# Fitting an antibody to a charged surface on a DUF1893 protein

How does an antibody grip a surface that water already solvates well? This site on the DUF1893 domain-containing protein of Falseniella ignava spreads acidic and basic side chains across helices and loops, with a few nonpolar ones among them. Covering a charged group costs it some of its water, and the binder has to repay that cost.

Target sequence: MTLESVIKLLHDEDYALVIEHQEQVYPFEGRGIRPLYEVYRHQKALLNQSLVADKVSGKAHAMLCVAGGAKAVYADLMSADATEIYQSNGIHYEYGQSVPHILNRDRSDLCPIEQLAGDLTPDCVESLCIRIESFFEKIAQNQKGK

Starting antibody Fv: VH: EVKLLESGPGLVQPSQTLSLTCTVSGFSLTFYIDSWVRQPPGKGLEWIAAINDVGSTIYNSALKSRLSINRDTSKSQVFLKMNSLQTEDTAIYFCTRGGAGGAPQYWGPGTMVTVSS VL: DIQMTQSPPSLSASLGDKVTITCQASQDIRGYLAWYQQKPGKAPRQLIRYAELLALGTPSRFSGSGSGRDFSFSISNVASEDIASYYCLQYKNGRTFGAGTKLEIK

Computed backbone of the complex, before any changes:
């Protein structure tokens, strides 16, 4: 299995995330970091020595991929922070477009998940997960309260 | 809205220890970094130290041996101690808050500290 | 430590001018640069963060650009309320302010 074939599946089928692990392909639907985050929390072994293709890879995404043991990562959009993390950890990376920062949709601020990664060092994945869980809980509570 | 208010001694003598407190109210940021910034009269801004929402600290390397930054999250307070004060430490001291890993976004009005015999 | 060289130290402009202030970092700071305005007797106010993103309430006549080591800040249509000192701040590794630029109106 090649990274090129994993990327093709991501694009052709419009999946959110595609992981190749031990010659098997696992596609995921969803939005943002949630598909990768759920894999990291509940199916972390799939990331070990994996090929990962996603739409966006920022600092938070890269921290999870490294901690999961990914072998190579592609993203349609990759931040400078992510490339530094992949390079520092010897992980092969490719991208469609490189940007300094991952922004929110109206380009007024950083993407919320990138804000959660903030000043964490790349090895502080437990702290990142706590912040992501808190963020997801707040979104769920706001929807229930209405 | 976030409000920051510094409190300190005003006048201190050389060789003494400065203790400053910043009280933060109206908090809107879940993850943040707090900093102290000083400005000697007629001069520019100098960053001193920072502490983030998980307690990690960073210090201005030129001042580090004299500094300690701490916090009490239950009271929403940030503290700065600076020992071995000299007249060159005379400045307005500002407390600031920004998003985690970010630049200062919210500023207090500052408190004047004069170091004089 | 990262040093910031801000230029010019002072600047005089006429109303309606465009002015530009620069900062150069001693090391690559990517886009971790902010710009501040400070009026006499007041605390600084953030105008720009992440090199080019306007802070809340910053008029659109203010702009920032740059990445790596070289950064620019511009004011279009300078107005009397822009009389202030302006500072850049790097926040990639530690924090370092530039020396500041005092803007005066002729």
């Amino acid at each position: 299995m090649t990274l090129e074939s994993v990327i093709k599946l991501l694009h052709d089928e419009d999946y959110a995330l595609v992981i190749e692990h031990q010659e098997q392909v696992y596609p995921f639907e969803g939005r943002g970091i949630r598909p990768l985050y759920e894999v990291y929390r509940h199916q972390k072994a799939l990331l070990n020595q994996s090929l990962v293709a996603d739409k966006v890879s920022g600092k938070a995404h890269a921290m999870l991929c490294v901690a999961g043991g990914a072998k190579a990562v592609y993203a349609d959009l990759m931040s400078a922070d992510a490339t530094e993390i992949y390079q520092s950890n010897g992980i092969h990376y490719e991208y469609g477009q490189s940007v300094p920062h991952i922004l929110n949709r109206d380009r007024s601020d950083l993407c919320p998940i990138e804000q959660l990664a903030g000043d964490l060092t790349p090895d502080c994945v437990e702290s990142l997960c706590i912040r992501i869980e808190s963020f997801f809980e707040k979104i769920a509570q706001n929807q229930k309260g209405k | 809205e976030v409000k920051l208010l510094e409190s300190g001694p005003g006048l201190v003598q050389p060789s003494q220890t400065l203790s400053l407190t910043c009280t933060v109210s109206g908090f809107s940021l879940t993850f943040y970094i707090d900093s102290w910034v000083r400005q000697p009269p007629g001069k520019g801004l100098e960053w001193i130290a920072a502490i983030n929402d998980v307690g990690s600290t960073i210090y201005n390397s030129a001042l580090k041996s004299r500094l300690s930054i701490n916090r009490d999250t239950s009271k929403s307070q940030v503290f700065l101690k600076m020992n071995s004060l000299q007249t060159e430490d005379t400045a307005i001291y500002f407390c600031t808050r920004g998003g985690a890993g970010g630049a200062p976004q919210y500023w207090g009005p500052g408190t004047m500290v004069t170091v004089s015999s | 430590d990262i040093q910031m060289t801000q230029s010019p130290p002072s600047l005089s402009a006429s109303l309606g001018d465009k002015v530009t202030i620069t900062c150069q970092a001693s090391q690559d700071i990517r886009g971790y640069l902010a710009w501040y305005q400070q009026k006499p007797g007041k605390a600084p106010r953030q105008l720009i963060r992440y090199a080019e993103l306007l802070a809340l309430g910053t008029p659109s006549r203010f702009s920032g650009s740059g990445s790596g080591r070289d950064f620019s800040f511009s004011i279009s249509n300078v107005a009397s309320e822009d009389i202030a000192s302006y500072y850049c701040l790097q926040y990639k590794n530690g924090r370092t302010f530039g020396a500041g630029t005092k803007l005066e109106i002729k």

The structures and binding effects described here are computed estimates, which experiments would have to confirm. Numbering runs sequentially along each chain and follows no antibody scheme. Heavy and light residues belong to the binder, and each trial is compared with the working design, the best one so far.

## Light Y32R

Light Tyr32, in CDR-L1, hydrogen-bonds to target Asp81 and rests against both it and target His101. What happens when arginine offers that aspartate a positive charge?

Predicted affinity decreases sharply, and the tyrosine stays. The variant cannot be placed reliably on the target, so its contacts are unknown, but charge apparently does not substitute for the ring and its hydroxyl.

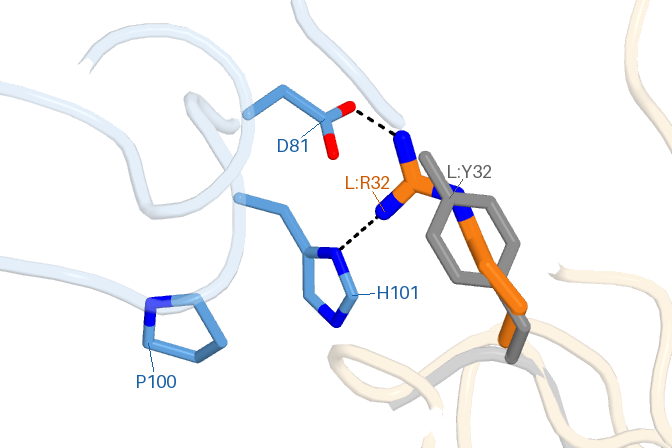
Light Y32R, with the old side chain in gray, the new one in orange, and target Asp81, Pro100 and His101 in blue. Here and below, any dashes link polar atoms that lie close in one sampled model; the text follows the consensus of the predictions, so the two can differ.

## Heavy N52V

Heavy Asn52, in CDR-H2, lies against target Asp119 and hydrogen-bonds to it. How does valine, similar in size but nonpolar, fare here?

It comes out far behind in the prediction and is dropped. No dependable bound structure emerges, though valine's side chain cannot donate a hydrogen bond and may leave the carboxylate without a partner.

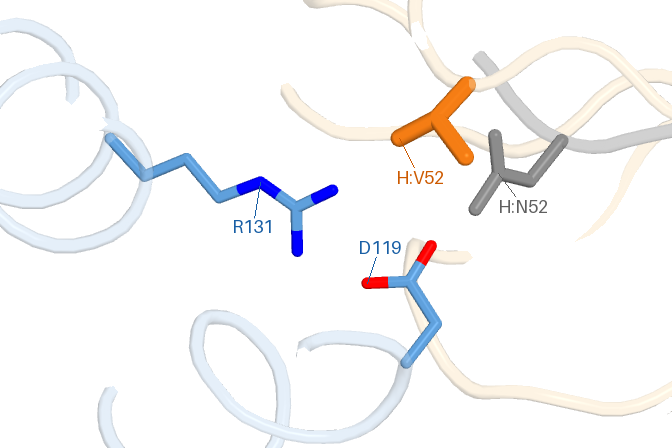
Heavy N52V with target Asp119 and Arg131.

## Light R49G

Light Arg49, a framework residue, forms a salt bridge with target Asp109 and a hydrogen bond to the backbone of target Ser108. What follows from removing its side chain?

A large predicted loss follows, so arginine remains. The binding geometry becomes uncertain, plausibly because glycine can reach neither partner on this target loop.

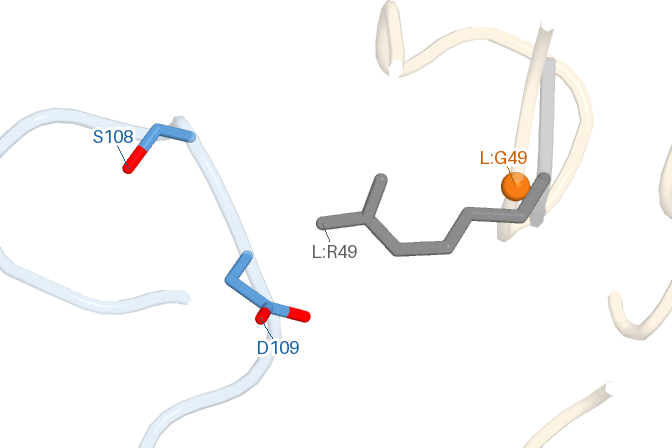
Light R49G with target Ser108 and Asp109.

## Heavy L29D + light Y32K

Heavy Leu29, in CDR-H1, makes no lasting target contact, while light Tyr32 meets target Asp81 and His101. What if they become aspartate and lysine, respectively?

The pair is predicted to weaken binding and is set aside. There is no trustworthy arrangement to inspect. Losing the tyrosine ring could be responsible, as could a charge disturbing the heavy loop, and this trial cannot separate them.

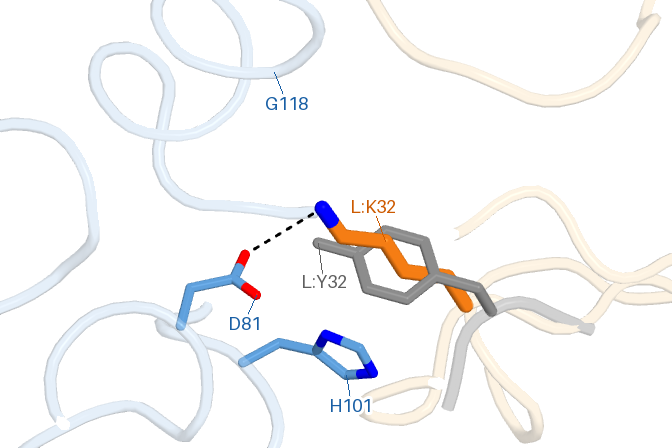
Light Y32K with target Asp81, His101 and Gly118.

## Light G31K

Light Gly31, in CDR-L1, only grazes target His101. Does a long, positively charged lysine make more of this position?

The replacement is predicted to destabilize the complex greatly, and glycine is kept. With the variant's placement unresolved, we can only infer that the loop needs glycine's flexibility or has little room here.

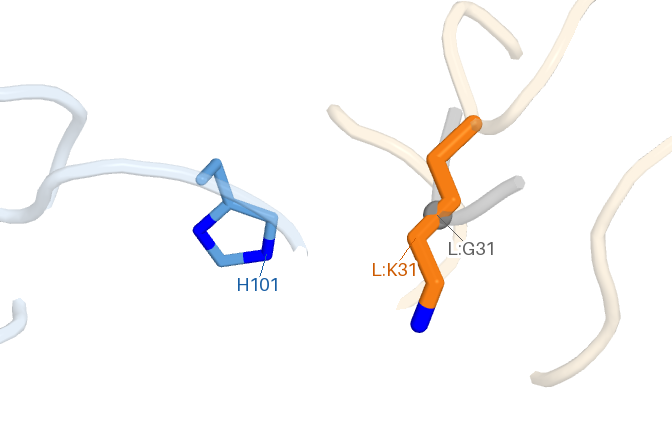
Light G31K beside target His101.

## Heavy G101L + light G31L

Heavy Gly101, in CDR-H3, brushes target Gly118 and Asp119, much as light Gly31 brushes target His101. What does leucine at both positions do?

Predicted affinity decreases, and neither is adopted. Heavy Leu101 settles against target Leu110 and Gly118, light Leu31 meets target Pro100 and His101, and heavy Ala100 gains a backbone-to-backbone hydrogen bond with target Asp119. However, packing is lost between heavy Asn52 and that aspartate, and between light Tyr50 and target His101. The added bulk may buy new contacts by unsettling better ones.

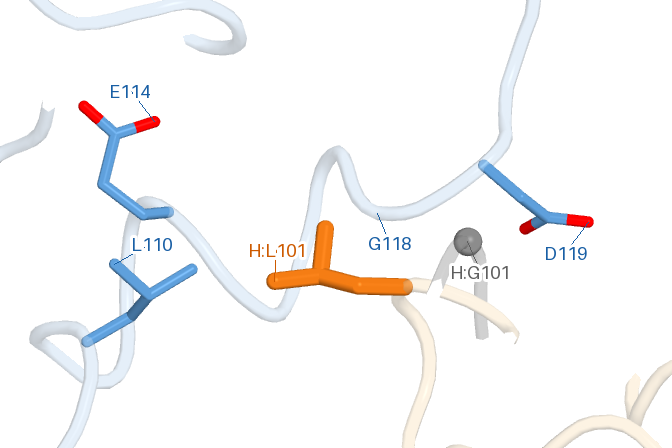
Heavy G101L with target Leu110, Glu114, Gly118 and Asp119.

## Light Y50N

Light Tyr50, in CDR-L2, lies against target His101 and Leu110. Would a smaller, polar asparagine suit these neighbors?

The result is a large predicted loss, leaving the working design unchanged. No reliable complex is modelled, but a short amide probably cannot cover the histidine and leucine as an aromatic ring does.

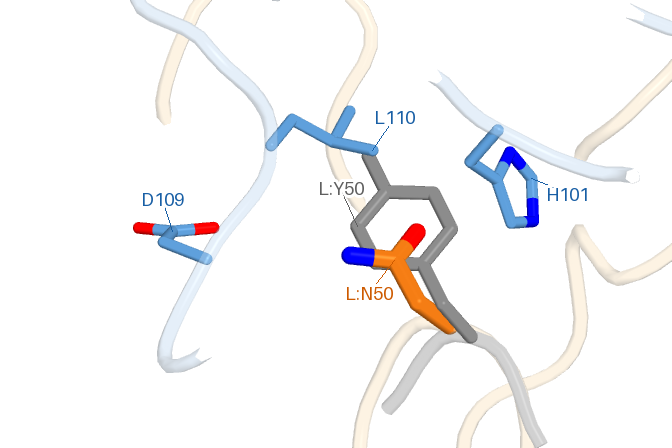
Light Y50N with target His101, Asp109 and Leu110.

## Heavy G98S + light R30L

Heavy Gly98, in CDR-H3, has no steady contact with the target. Light Arg30, in CDR-L1, leans on target Ala80 and Glu84 and forms a salt bridge with the latter. How do serine and leucine compare?

Together they come out ahead in the prediction, and both enter the working design. Light Leu30 gives up the salt bridge and sits against target Ala80 and Asp81. Heavy Ser98 makes no steady contact either, and heavy Asn52 loses its packing against target Asp119. A more compact residue at light position 30 may fit the target helix better, or serine may steady CDR-H3, so neither earns the credit alone.

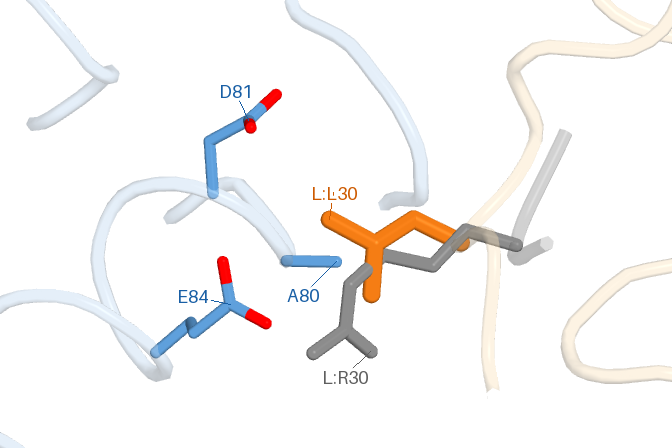
Light R30L with target Ala80, Asp81 and Glu84.

## Light L30R + light Y32K

Light Leu30 now touches target Ala80 and Asp81, while light Tyr32 engages target Asp81 and His101. What if arginine returns and lysine joins it, setting two positive charges before this acidic helix?

The combination is predicted to weaken binding severely and is discarded. Its contacts cannot be assigned with confidence. As in the earlier replacements of light Tyr32, matching the target's charge seems a poor exchange for the ring's fit, although the restored arginine may share the blame.

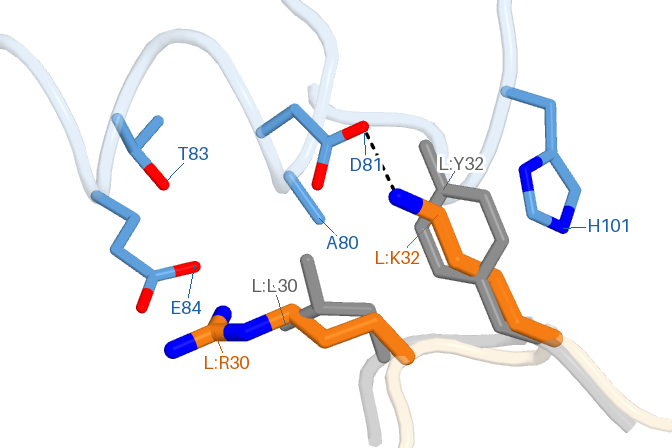
Light L30R + light Y32K with target Ala80, Asp81, Thr83, Glu84 and His101.

## Light Y32N

Light Tyr32 both hydrogen-bonds to target Asp81 and presses against it and target His101. Can asparagine, another neutral hydrogen-bond donor, do the job?

Predicted affinity decreases steeply, so tyrosine is retained. Light Asn32 makes only glancing contact with target His101 and no longer engages target Asp81. Since a neutral residue also falls behind here, the likely requirement is tyrosine's reach and broad face.

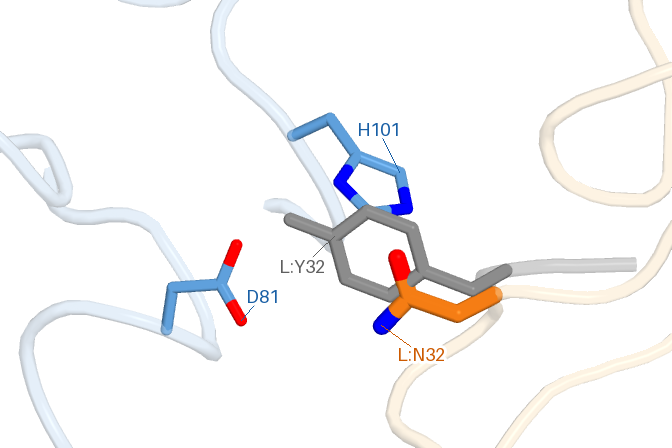
Light Y32N with target Asp81 and His101.

## Heavy A100I + light Y50I

Heavy Ala100, in CDR-H3, skims target Gln115, Gly118, Asp119 and Arg131, and light Tyr50 covers target His101 and Leu110. What comes of placing a branched, nonpolar isoleucine at each?

The variant comes out behind in the prediction and is not kept. Heavy Ile100 rests on target Gln115, and light Ile50 retains both of tyrosine's partners. Heavy Phe31 also reaches target Phe135, and light Leu30 gains a backbone hydrogen bond to target His101. These contacts do not explain the loss.

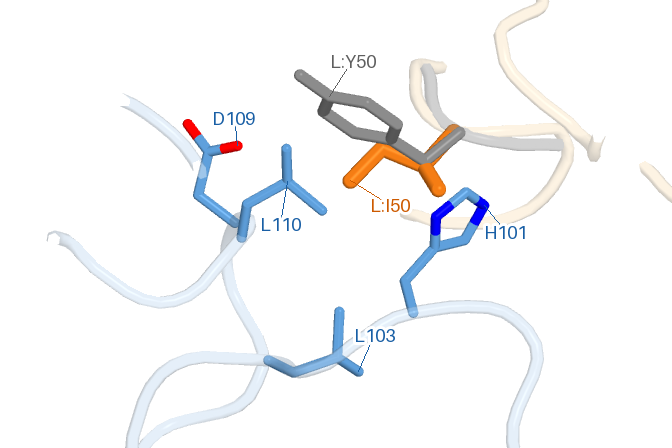
Light Y50I with target His101, Leu103, Asp109 and Leu110.

## Heavy D53E

Heavy Asp53, in CDR-H2, forms a salt bridge with target Arg131. Glutamate keeps the charge and adds one methylene group. Does that length matter?

It brings a large predicted loss, and aspartate stays. The variant's own position on the target is uncertain. Because the charge is unchanged, geometry is the probable cause, with the longer side chain perhaps misplacing its carboxylate.

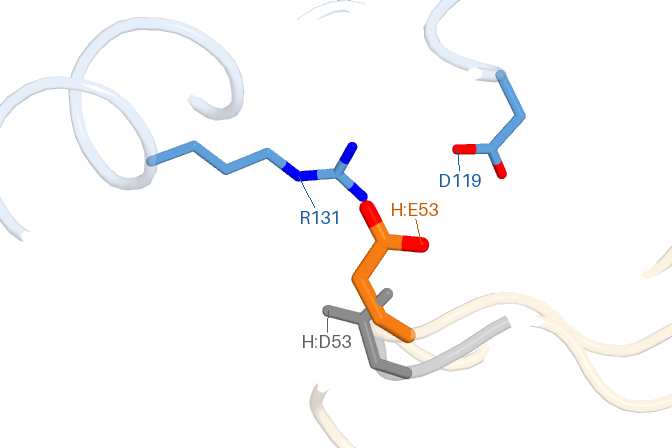
Heavy D53E, laid onto the earlier design's pose, with target Asp119 and Arg131.

## Light Y50N

Light Tyr50 still contacts target His101 and Leu110, but the working design now carries heavy Ser98 and light Leu30. How does asparagine fare in this setting?

Once again it is predicted to destabilize the complex greatly, and it is rejected. No convincing bound arrangement appears. The same answer in two backgrounds suggests a local need for a large packing surface.

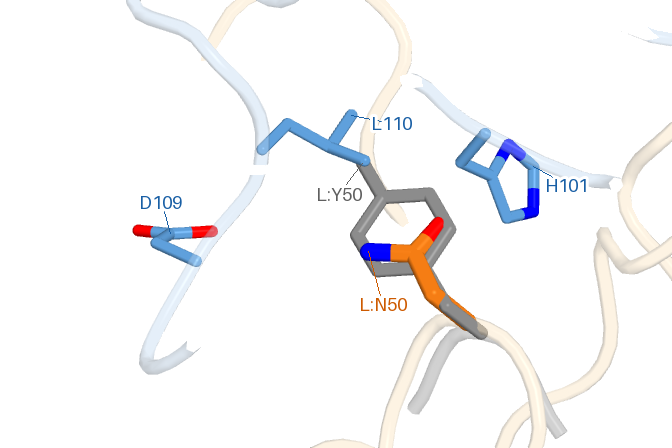
Light Y50N beside target His101, Asp109 and Leu110.

## Light L30H

Light Leu30 offers target Ala80 and Asp81 a purely nonpolar side chain. What changes with histidine, a flat ring bearing polar nitrogens?

Predicted affinity increases, and histidine joins the working design. Light His30 lies against target Ala80, Asp81 and Glu84 and hydrogen-bonds to the aspartate, while light Ser67 gains contact with target Pro100. Histidine probably suits this acidic helix by combining compact packing with a hydrogen bond that leucine's side chain cannot make.

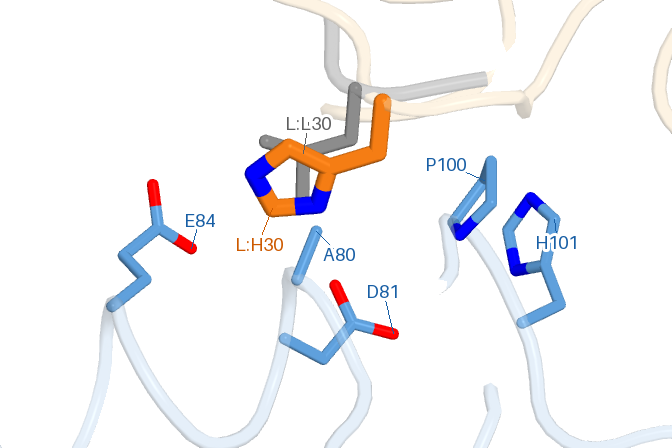
Light L30H with target Ala80, Asp81, Glu84, Pro100 and His101.

## Light R49H

Light Arg49 holds the backbone of target Ser108 by a hydrogen bond and target Asp109 by a salt bridge. What happens with histidine, which is shorter and mostly neutral?

The prediction is essentially level, so the working design keeps arginine. Light His49 preserves the hydrogen bond but lacks the salt bridge. Set beside the large predicted loss with glycine, this suggests that reaching the target backbone, or filling that space, matters more than charge.

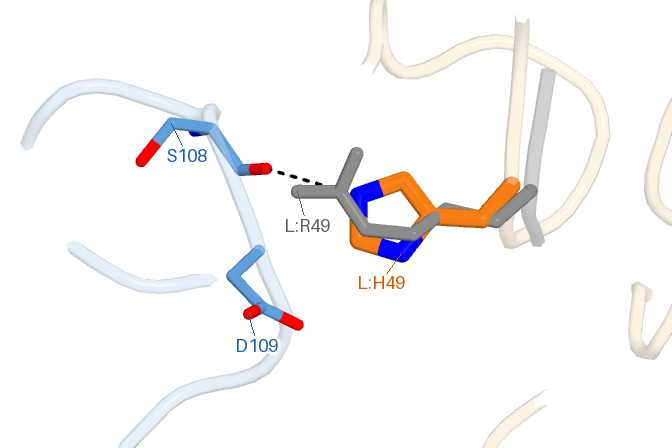
Light R49H with target Ser108 and Asp109.

## Heavy A100H

Heavy Ala100 now has only faint contact with target Gln115, Asp119 and Arg131. What does the larger histidine bring?

Predicted affinity is about the same, and alanine remains. Heavy His100 hydrogen-bonds to target Asp109 and nestles against target Leu110 and Gln115. Heavy Ile33 also meets target Asp119, and light Leu53 meets target Leu103. The extra contacts yield no clear benefit, perhaps because stripping water from polar groups costs as much as they return.

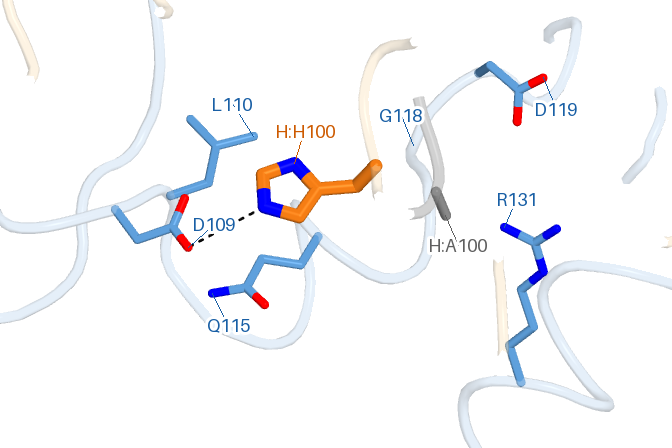
Heavy A100H with target Asp109, Leu110, Gln115, Gly118, Asp119 and Arg131.

## Heavy Y32S

Heavy Tyr32, in CDR-H1, scarcely reaches target Asp119. What is the effect of shrinking it to serine?

The effect is a predicted loss, so tyrosine stays. Heavy Ser32 has no steady target contact, and the interface shifts elsewhere. Heavy Ile33 and Ala100 gain contacts with target Asp119. Light His30 gains a backbone hydrogen bond to target His101 but stops packing against target Asp81, and light Ser67 leaves target Pro100. The tyrosine may therefore support the loop shapes that orient the whole antibody.

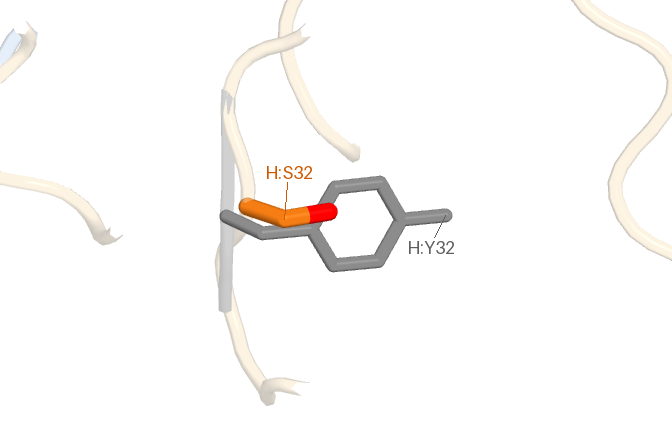
Heavy Y32S, with no target residue close enough to be drawn.

## Heavy G98S + light R30H

The best design overall is the one produced by light L30H. It differs from the start by heavy G98S + light R30H and comes out far ahead of it in the prediction, with a confidently modelled interface.

Final sequences: VH: EVKLLESGPGLVQPSQTLSLTCTVSGFSLTFYIDSWVRQPPGKGLEWIAAINDVGSTIYNSALKSRLSINRDTSKSQVFLKMNSLQTEDTAIYFCTRSGAGGAPQYWGPGTMVTVSS VL: DIQMTQSPPSLSASLGDKVTITCQASQDIHGYLAWYQQKPGKAPRQLIRYAELLALGTPSRFSGSGSGRDFSFSISNVASEDIASYYCLQYKNGRTFGAGTKLEIK

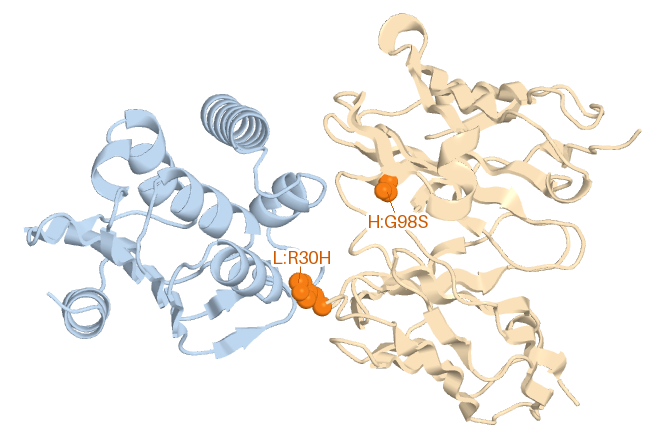
The whole final complex, with the target in pale blue, the binder in pale orange and the side chains that differ from the start as orange spheres.

## What does this target want from a binder?

At the target helix bearing Ala80, Asp81 and Glu84, the predictions favor rings that both pack and hydrogen-bond: light His30 and Tyr32. Between them, light Gly31 makes a backbone hydrogen bond to target His101, while light Lys92 supplies a salt bridge to target Glu84. Along the target's loops, they favor tyrosine at light position 50, against target His101 and Leu110, and a donor at light position 49 that reaches the backbone of target Ser108, whether arginine or histidine.

On the heavy chain, the predictions favor Asn52 as a donor to target Asp119 and the short acid Asp53 opposite target Arg131. Heavy Phe31 covers target Leu116, Arg131 and Ser134, although no trial tests it. Heavy Tyr32 appears worth keeping despite its slight contact, and the separate value of heavy Ser98 is unknown.

The predictions disfavor exchanging the interface tyrosines for charged or small residues, enlarging light Gly31 and lengthening heavy Asp53. Added contacts and opposite charges are not enough by themselves here, where predicted affinity seems to depend on side chains whose shape puts their polar groups next to a partner.